The target is a phage tail protein from Adlercreutzia, possibly just one domain of it.

Target sequence: MQVHVIHEIDCSVERIDPAVVEAFLDAELSDDPMLADSICAMADAMSAELHPRGVYKLFNPAICTLPPKYTEPAIKLVGTLAVLYGSAAYERMSEAEHTAMAVSTIGTDEEIACLRERLVKSDMDALLFDACLEAMASLAADKLAEAVADDAHERGLHRGSTLETGVEDFPLTMNTTLAFFTQTEKRLGLTAAEDGTPSDRWSTWGVIGLYNETQKKRRGCAYCHNVRTCTIRKIGMTCHGRRTRKKAKSTSAQ

Starting binder: MKLTKEEKEEEAEELKAELKFSGKKLLKGGGLDEEDILDLAFVYKRFIETGQSKEEFFEALRKSFPDPSSFSEEEFEKILKAAEKL

In silico complex, binder last:
Amino acid sequence: MQVHVIHEIDCSVERIDPAVVEAFLDAELSDDPMLADSICAMADAMSAELHPRGVYKLFNPAICTLPPKYTEPAIKLVGTLAVLYGSAAYERMSEAEHTAMAVSTIGTDEEIACLRERLVKSDMDALLFDACLEAMASLAADKLAEAVADDAHERGLHRGSTLETGVEDFPLTMNTTLAFFTQTEKRLGLTAAEDGTPSDRWSTWGVIGLYNETQKKRRGCAYCHNVRTCTIRKIGMTCHGRRTRKKAKSTSAQ
Amino acid sequence: MKLTKEEKEEEAEELKAELKFSGKKLLKGGGLDEEDILDLAFVYKRFIETGQSKEEFFEALRKSFPDPSSFSEEEFEKILKAAEKL
């Protein structure tokens, strides 16, 4: 049967692209000719002390028998007692060969608070620091997803998009299950409260399907390869969530 | 697939912890339904593959319930029979 091995992944990037950080700043700031240099200085200082990292673990999904035990769609992970709840997880995992539980972080809230005290000397520094945190967390999640995609490729499979806990109907409380099965406390220094609230803000928690065939293009920001450069996200809006059939027909297939 | 003695012991401890973590969900109604039995049979097979005994599994599972006395040897036999079919 499948081996339940926890993979620990270094999620650091050698140098943070200032364009990624700029995606988290107000458009009015992007006209400053010194902005890229200021971003690079902040990002380099933060990267010297923060260690983005992640874990993932593969499971074998199966459809739960519904009544009487499960009144809503659910996915069990074979060989464990874990169950994934919600129609979003059901739809993504019902045809998957494997499910990855994936959790990444850029650091504890204490580490980040200490670093903020040392690095933030002005209002501009605070804006840059916060944008760099967002960029680092996003890049760490991307690095972890890349590791899952490499693992999928070695198995002759294709990685799907990440379904984050607390998004759609995938409960935030699933974080207690993710924390347990990937050992986030031991390996990352992360915990999840009973309601699913992570101990540390700049962490990403989710599940990823591995498939025999390339998945059809999905709608929503979490699946979009352009999520970091998307104009809609840059202005604080989002199109995630279910699209109507009208919008689905207007999306070009690739 | 040759796990060291230390790796087998670590896997066994992780499985005991999984029983404790998940045992709260098994307590509805006081009994185990057929899906519970099958799920536990898979966990049992993983546990035995670590080289531990069925008696150690029984004790670990029994302790995962808030009232250990509510878990019977009859229910455990159902798990063992299901595991033989896997």
């Amino acid at each position: 049967m499948q081996v339940h091995v926890i993979h620990e992944i270094d999620c650091s990037v050698e140098r943070i692209d200032p364009a990624v950080v700029e995606a988290f700043l107000d458009a009015e700031l992007s006209d400053d000719p010194m902005l890229a240099d200021s971003i690079c200085a902040m990002a380099d200082a933060m990267s010297a002390e923060l260690h983005p990292r992640g874990v993932y673990k593969l499971f074998n999904p199966a459809i739960c028998t519904l009544p009487p035990k499960y009144t809503e769609p659910a996915i069990k992970l074979v060989g464990t007692l874990a169950v994934l709840y919600g129609s979003a997880a059901y739809e993504r995992m019902s045809e998957a060969e494997h499910t990855a539980m994936a959790v990444s972080t850029i650091g504890t809230d204490e580490e980040i608070a200490c670093l903020r005290e040392r690095l933030v000397k002005s209002d501009m520094d605070a804006l840059l620091f916060d944008a760099c945190l967002e960029a680092m967390a996003s890049l760490a999640a991307d690095k972890l997803a890349e590791a899952v995609a490499d693992d999928a490729h070695e198995r002759g499979l294709h990685r799907g998009s990440t379904l984050e806990t607390g998004v759609e109907d995938f409960p935030l409380t699933m974080n207690t299950t993710l924390a347990f099965f990937t050992q986030t406390e031991k390996r990352l220094g992360l915990t999840a409260a009973e309601d699913g609230t992570p101990s540390d803000r700049w962490s990403t928690w989710g599940v990823i399907g591995l498939y025999n065939e390339t998945q059809k293009k999905r709608r929503g920001c979490a699946y979009c390869h352009n999520v970091r450069t998307c104009t809609i996200r840059k202005i604080g809006m989002t199109c995630h969530g279910r699209r109507t059939r009208k919008k689905a027909k207007s999306t070009s297939a690739q | 697939m040759k796990l060291t003695k230390e790796e087998k012991e670590e896997e066994a401890e992780e499985l005991k912890a999984e029983l404790k973590f998940s045992g709260k969900k098994l307590l509805k109604g006081g009994g185990l339904d057929e899906e519970d039995i099958l799920d536990l049979a898979f966990v049992y097979k993983r546990f035995i593959e670590t080289g531990q005994s069925k008696e150690e599994f029984f004790e670990a599972l029994r302790k995962s319930f808030p009232d250990p006395s509510s878990f019977s040897e009859e229910e455990f036999e159902k798990i063992l029979k299901a595991a033989e079919k896997l």

All structures and binding outcomes here come from computation, not measurement.

## Variant 1: Ser22Ile

Ser22, in the binder's first helix, rests against target Leu81. Does Ser22Ile leave affinity intact?

Prediction: No, affinity drops.

The variant has no reliable pose. Leu81 is hydrophobic, but a branched isoleucine may be too bulky beside it.

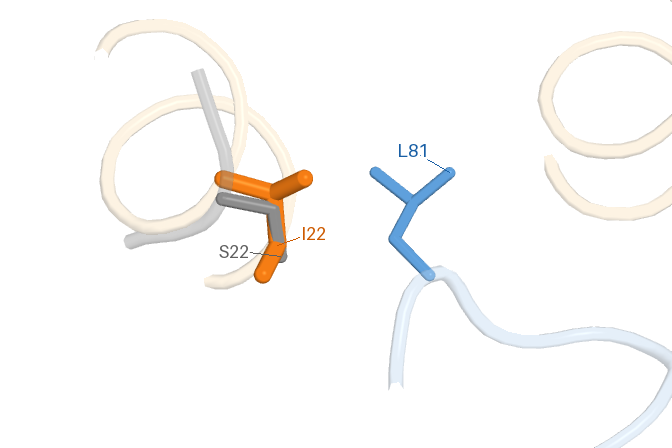
Ser22Ile overlaid on the parent's pose near Leu81, with the old side chain gray, the new one orange and target residues blue. Here and below, any dashes link polar atoms that lie close in one sampled model; only those that persist from model to model count as bonds in the text.

## Variant 2: Leu19Glu and Lys25Trp

In the first helix, Leu19 grazes target Leu81 and Lys25 grazes target Thr177. Does binding survive Leu19Glu and Lys25Trp intact?

Prediction: No, it weakens.

The pose is again uncertain. Either the charge near Leu81 or the large tryptophan ring could be responsible.

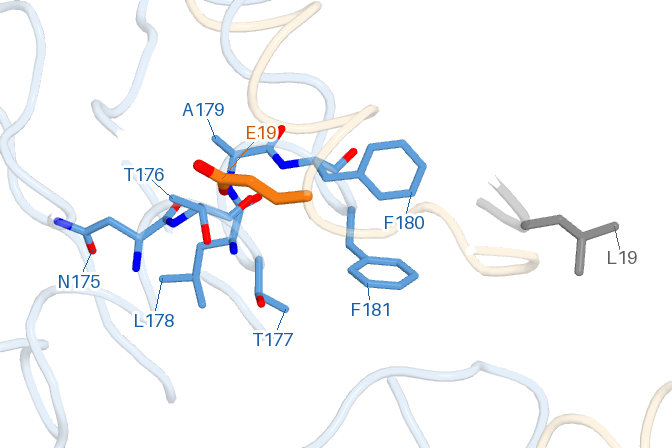
Leu19Glu overlaid on the parent's pose, with target residues Asn175 to Phe181.

## Variant 3: Glu14Phe and Glu35Met

Glu14, in the first helix, hydrogen-bonds to target Gln183. Glu35, in the second, hydrogen-bonds to and lies against target Thr65. Is the binder worse after Glu14Phe and Glu35Met?

Prediction: No, it binds better.

Phe14 meets target Phe180 and Phe181, while Met35 settles against target Cys64 and Leu66. Burying hydrophobic surface probably outweighs the lost hydrogen bonds, though neither replacement can be credited alone. Both enter the parent sequence.

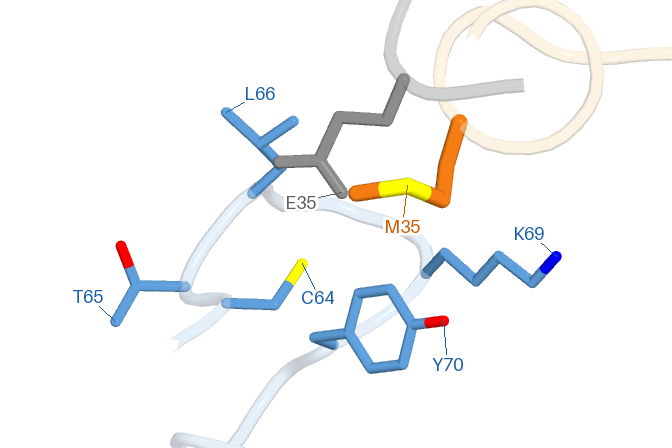
Glu35Met with target Cys64, Thr65 and Leu66.

## Variant 4: Phe14Met and Leu19Ile

Phe14 lies against target Phe180 and Phe181, and Leu19 brushes target Leu81. Would Phe14Met with Leu19Ile bind more weakly than the parent sequence, or more strongly?

Prediction: More weakly, most likely.

No dependable pose emerges. Both positions stay hydrophobic, so shape may matter: methionine lacks a flat ring, and isoleucine suits a helix less well than leucine.

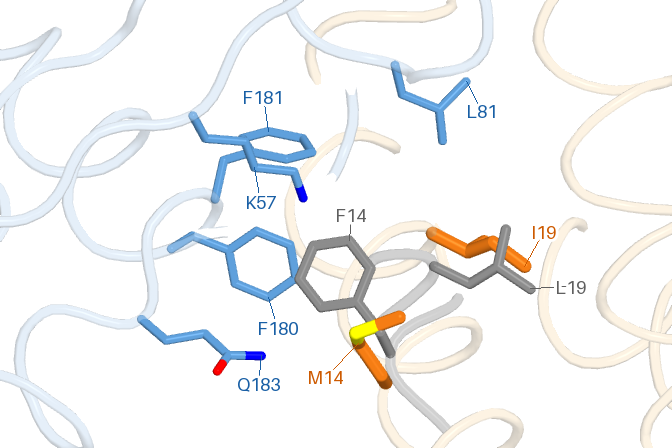
Phe14Met and Leu19Ile with target Leu81, Phe180 and Phe181.

## Variant 5: Lys28Arg and Pro68Asn

The binder's loop residues Lys28 and Pro68 have no lasting target contacts. Do Lys28Arg and Pro68Asn improve binding?

Prediction: Yes, binding goes up.

Arg28 hydrogen-bonds to and rests on target Tyr85, while Asn68 stays out of contact. Binder Leu26 gains a backbone hydrogen bond to target Lys69 and contact with target Leu81. Arginine's flat, hydrogen-bonding tip plausibly suits tyrosine, although Asn68 could help indirectly. Both replacements are kept.

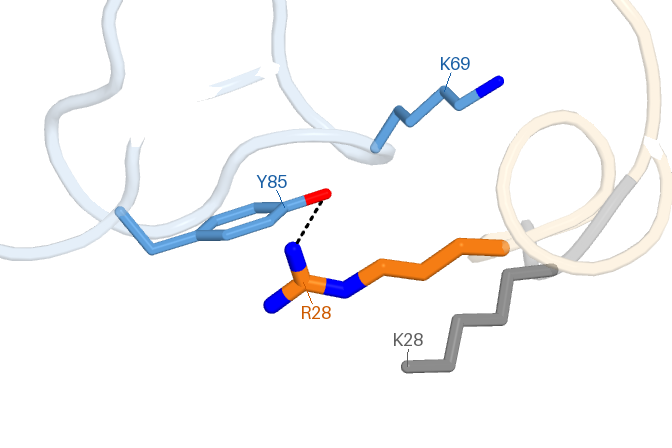
Lys28Arg near target Lys69 and Tyr85, with the parent overlaid on the new pose.

## Variant 6: Glu11Gln and Asp33Glu

Glu11, in the first helix, makes no persistent target contact. Loop residue Asp33 skims target Lys69 and Tyr70. Do Glu11Gln and Asp33Glu leave affinity intact?

Prediction: No, affinity drops sharply.

Neither new residue holds a contact. Binder Arg28 loses its hydrogen bond to target Tyr85, and binder Leu3 and Glu18 stop packing against target Val3 and Leu81, respectively. The binder may have shifted, but the contacts do not reveal why.

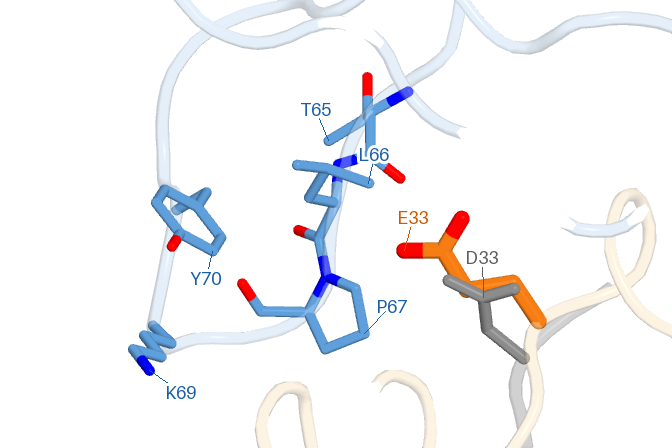
Asp33Glu with target Thr65, Lys69 and Tyr70.

## Variant 7: Phe14Tyr and Arg46Gln

Phe14 touches target Phe180 and Phe181. Arg46, in the second helix, hydrogen-bonds to the backbone of target Gly79. Does binding survive Phe14Tyr and Arg46Gln intact?

Prediction: No, it weakens.

Tyr14 keeps Phe180 and hydrogen-bonds to target Lys57, but leaves Phe181. Gln46 keeps the Gly79 bond and adds one to target His4. Binder Val43 and Glu49 lose touch with target Leu81 and Met1, respectively. The new hydrogen bonds apparently fail to repay the lost packing.

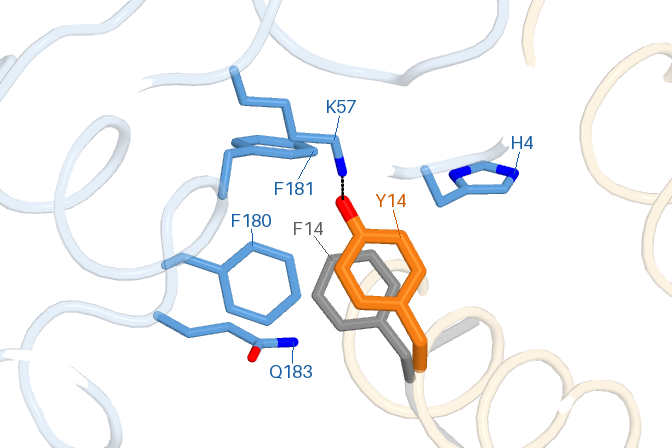
Phe14Tyr with target Lys57, Phe180 and Phe181.

## Variant 8: Phe14Glu, Leu26Ala and Leu32Pro

Phe14 sits on target Phe180 and Phe181. Leu26, in the first helix, touches target Leu81 and forms a backbone hydrogen bond with target Lys69. Loop residue Leu32 has no regular contact. Is the binder worse after Phe14Glu, Leu26Ala and Leu32Pro?

Prediction: Yes, it binds far worse.

Glu14 only grazes target Gln183, Ala26 loses contact, and Pro32 brushes Lys69. Binder Glu18 also lets go of Leu81. Despite gains elsewhere, removing two hydrophobic anchors is the likely cost, and proline may distort the loop.

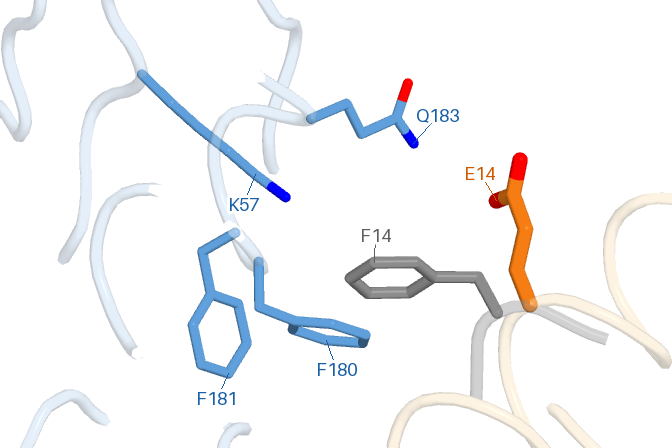
Phe14Glu with target Phe180, Phe181 and Gln183.

## Variant 9: Lys25Asp

In the parent sequence, Lys25 now hydrogen-bonds to target Thr177. Would Lys25Asp bind more weakly, or more strongly?

Prediction: More strongly, most likely.

Asp25 only lightly touches target Lys69 and Tyr85, and some packing disappears, including binder Arg28 on Tyr85. Direct contacts explain little, but a negative charge may suit Lys69's surroundings better than a positive one. Asp25 is carried forward.

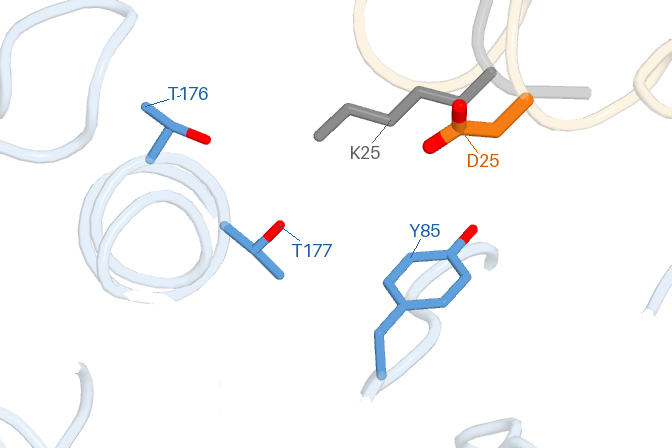
Lys25Asp with target Tyr85, Thr176 and Thr177.

## Variant 10: Phe14Val and Asp33Leu

Phe14 contacts target Phe180 and Phe181, while Asp33 lies at the edge of target Lys69 and Tyr70. Do Phe14Val and Asp33Leu improve binding?

Prediction: No, binding is much worse.

The variant cannot be placed with confidence. Valine may be too short to reach the target's rings, and leucine removes a negative charge near Lys69.

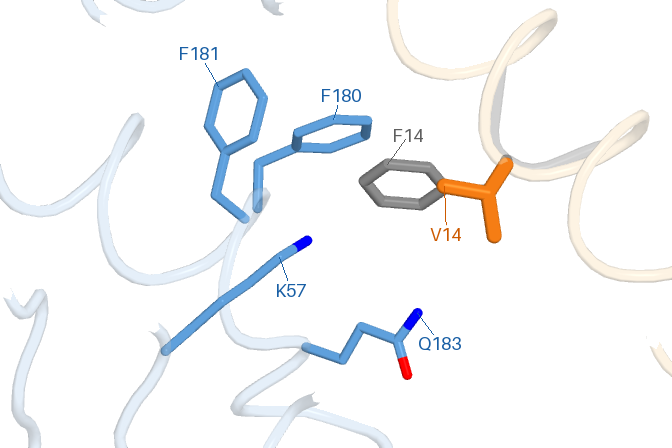
Phe14Val with target Phe180 and Phe181.

## Variant 11: Leu26Val

Leu26 leans on target Leu81 and shares a backbone hydrogen bond with target Lys69. Does Leu26Val leave affinity intact?

Prediction: No, affinity drops.

Val26 still reaches Leu81, but the Lys69 bond disappears, as does binder Val43's contact with Leu81. A shorter side chain, branched close to the backbone, probably shifts this part of the helix.

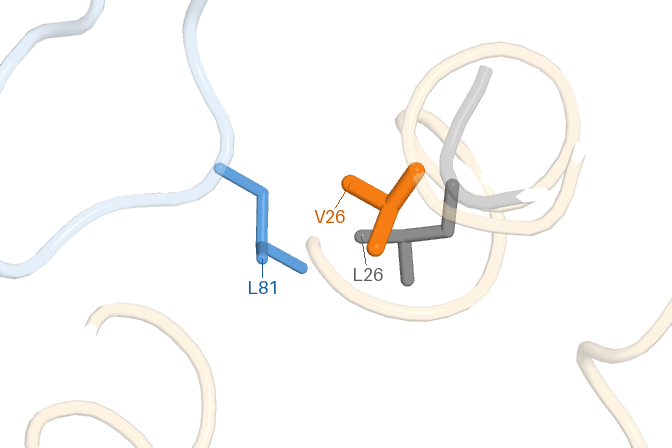
Leu26Val beside target Leu81, with the parent overlaid on the new pose.

## Variant 12: Ser22Phe

Ser22 still rests against target Leu81. Does binding survive Ser22Phe intact?

Prediction: No, it weakens.

Phe22 touches target Leu81, Ala82, Phe180 and Phe181, so broader contact is not necessarily better. As with isoleucine, the bulk may prevent the helix from seating comfortably.

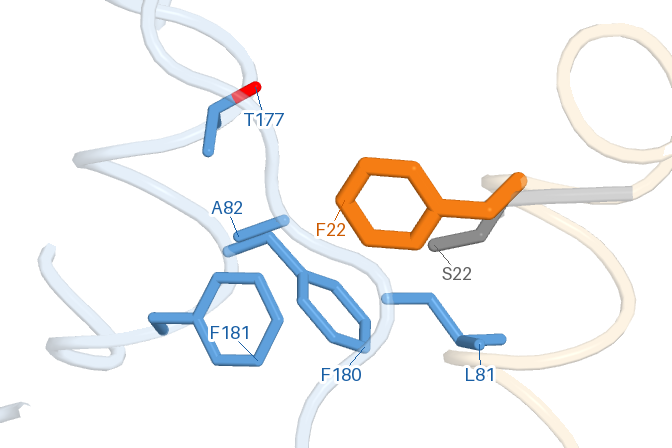
Ser22Phe with target Leu81, Ala82, Phe180 and Phe181.

## Variant 13: Phe14Tyr and Leu19Gln

Phe14 rests on target Phe180 and Phe181, and Leu19 just reaches target Leu81. Is the binder worse after Phe14Tyr and Leu19Gln?

Prediction: Yes, it binds far worse.

There is no trustworthy pose. Both replacements add polar groups near hydrophobic target residues, a plausible penalty that cannot be divided between them.

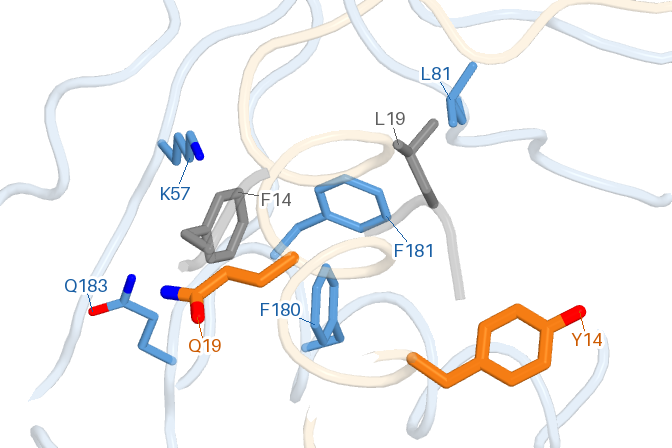
Phe14Tyr and Leu19Gln overlaid on the parent's pose, with target Leu81, Phe180 and Phe181.

## Variant 14: Ser22Gly, Val43Leu and Ser64Ala

Ser22 and the second helix's Val43 both contact target Leu81. Ser64, in the third helix, has no sustained target contact. Would Ser22Gly, Val43Leu and Ser64Ala together weaken binding, or strengthen it?

Prediction: Strengthen it, most likely.

Gly22 only skims Leu81, Leu43 spans target Thr80 and Leu81, and Ala64 remains out of contact. Binder Leu40 leaves Leu81, and binder Arg46 loses its bond to target Gly79. Glycine may make room while leucine reaches farther, though their effects are not separated. All three enter the parent sequence.

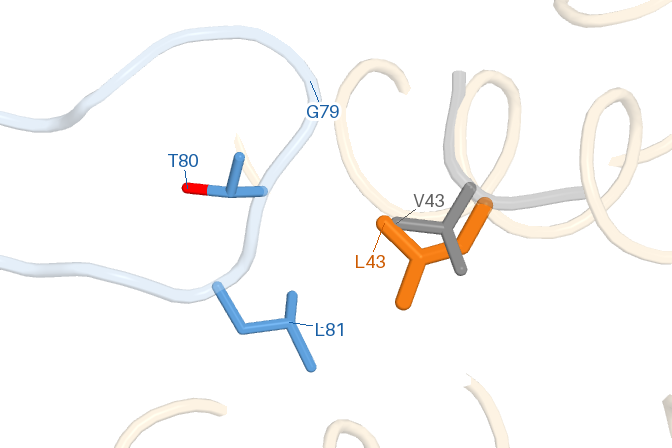
Val43Leu with target Gly79, Thr80 and Leu81.

## Variant 15: Arg28Lys and Arg46Glu

Arg28 now lies against target Lys69 and Tyr70, while Arg46 touches and hydrogen-bonds to target His4. Do Arg28Lys and Arg46Glu improve binding?

Prediction: No, binding is worse.

Lys28 retains only Lys69, Glu46 holds no contact, and binder Leu43 leaves target Thr80. Arginine's reach and flat tip may help at either site.

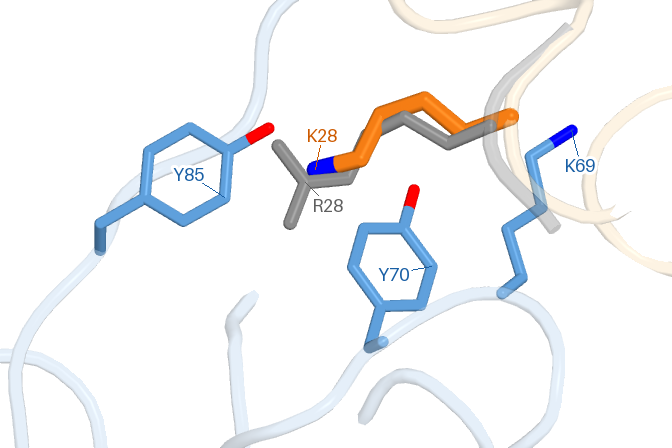
Arg28Lys with target Lys69, Tyr70 and Tyr85.

## What this target wants

The best design is variant 14, which carries Glu14Phe, Ser22Gly, Lys25Asp, Lys28Arg, Glu35Met, Val43Leu, Ser64Ala and Pro68Asn. Its modelled interface is confident, and it is predicted to bind far better than the starting binder.

Final binder: MKLTKEEKEEEAEFLKAELKFGGKDLLRGGGLDEMDILDLAFLYKRFIETGQSKEEFFEALRKAFPDNSSFSEEEFEKILKAAEKL

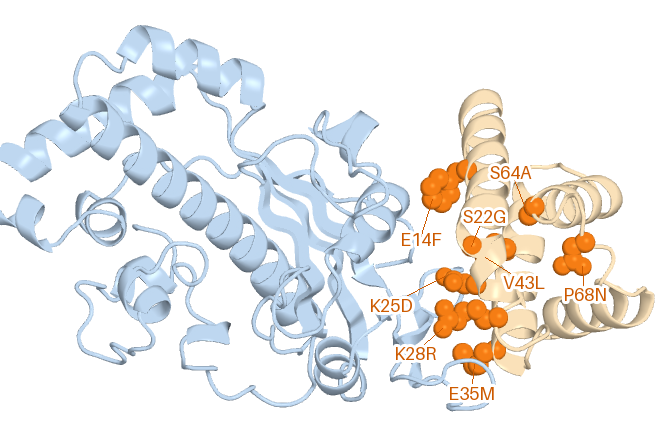
The final complex, with the target pale blue, the binder pale orange and the changed side chains as orange spheres.

The predictions favor hydrophobic cover for two target patches. Binder Phe14, Ala17 and Phe21 gather around target Phe180, with Phe21 also reaching Thr176, Thr177 and Phe181. Binder Leu26, Phe42 and Leu43 cover the target's stretch from Val78 to Leu81. Binder Glu18 bridges the patches and hydrogen-bonds to Leu81's backbone. Of these positions, only 14, 26 and 43 are varied here.

Around these patches, the models favor acidic side chains near the target's lysines. Binder Asp36 forms salt bridges with Lys69 and Lys76, and binder Asp39 with Lys76, which binder Met35 also now touches. Binder Asp25 hydrogen-bonds to target Tyr85, and binder residues 25, 26 and 31 make backbone hydrogen bonds with Lys69. Arginine appears to suit binder position 28, beside target Lys69 and Tyr70, and position 46, beside target His4.

The clearest predicted things to avoid are bulk at binder position 22 and shortening Leu26. Every variant that replaces binder Phe14, Leu19, Asp33 or Arg46 is also predicted to bind worse, though always with other replacements present. The predictions therefore favor keeping those residues, especially a plain aromatic ring at position 14.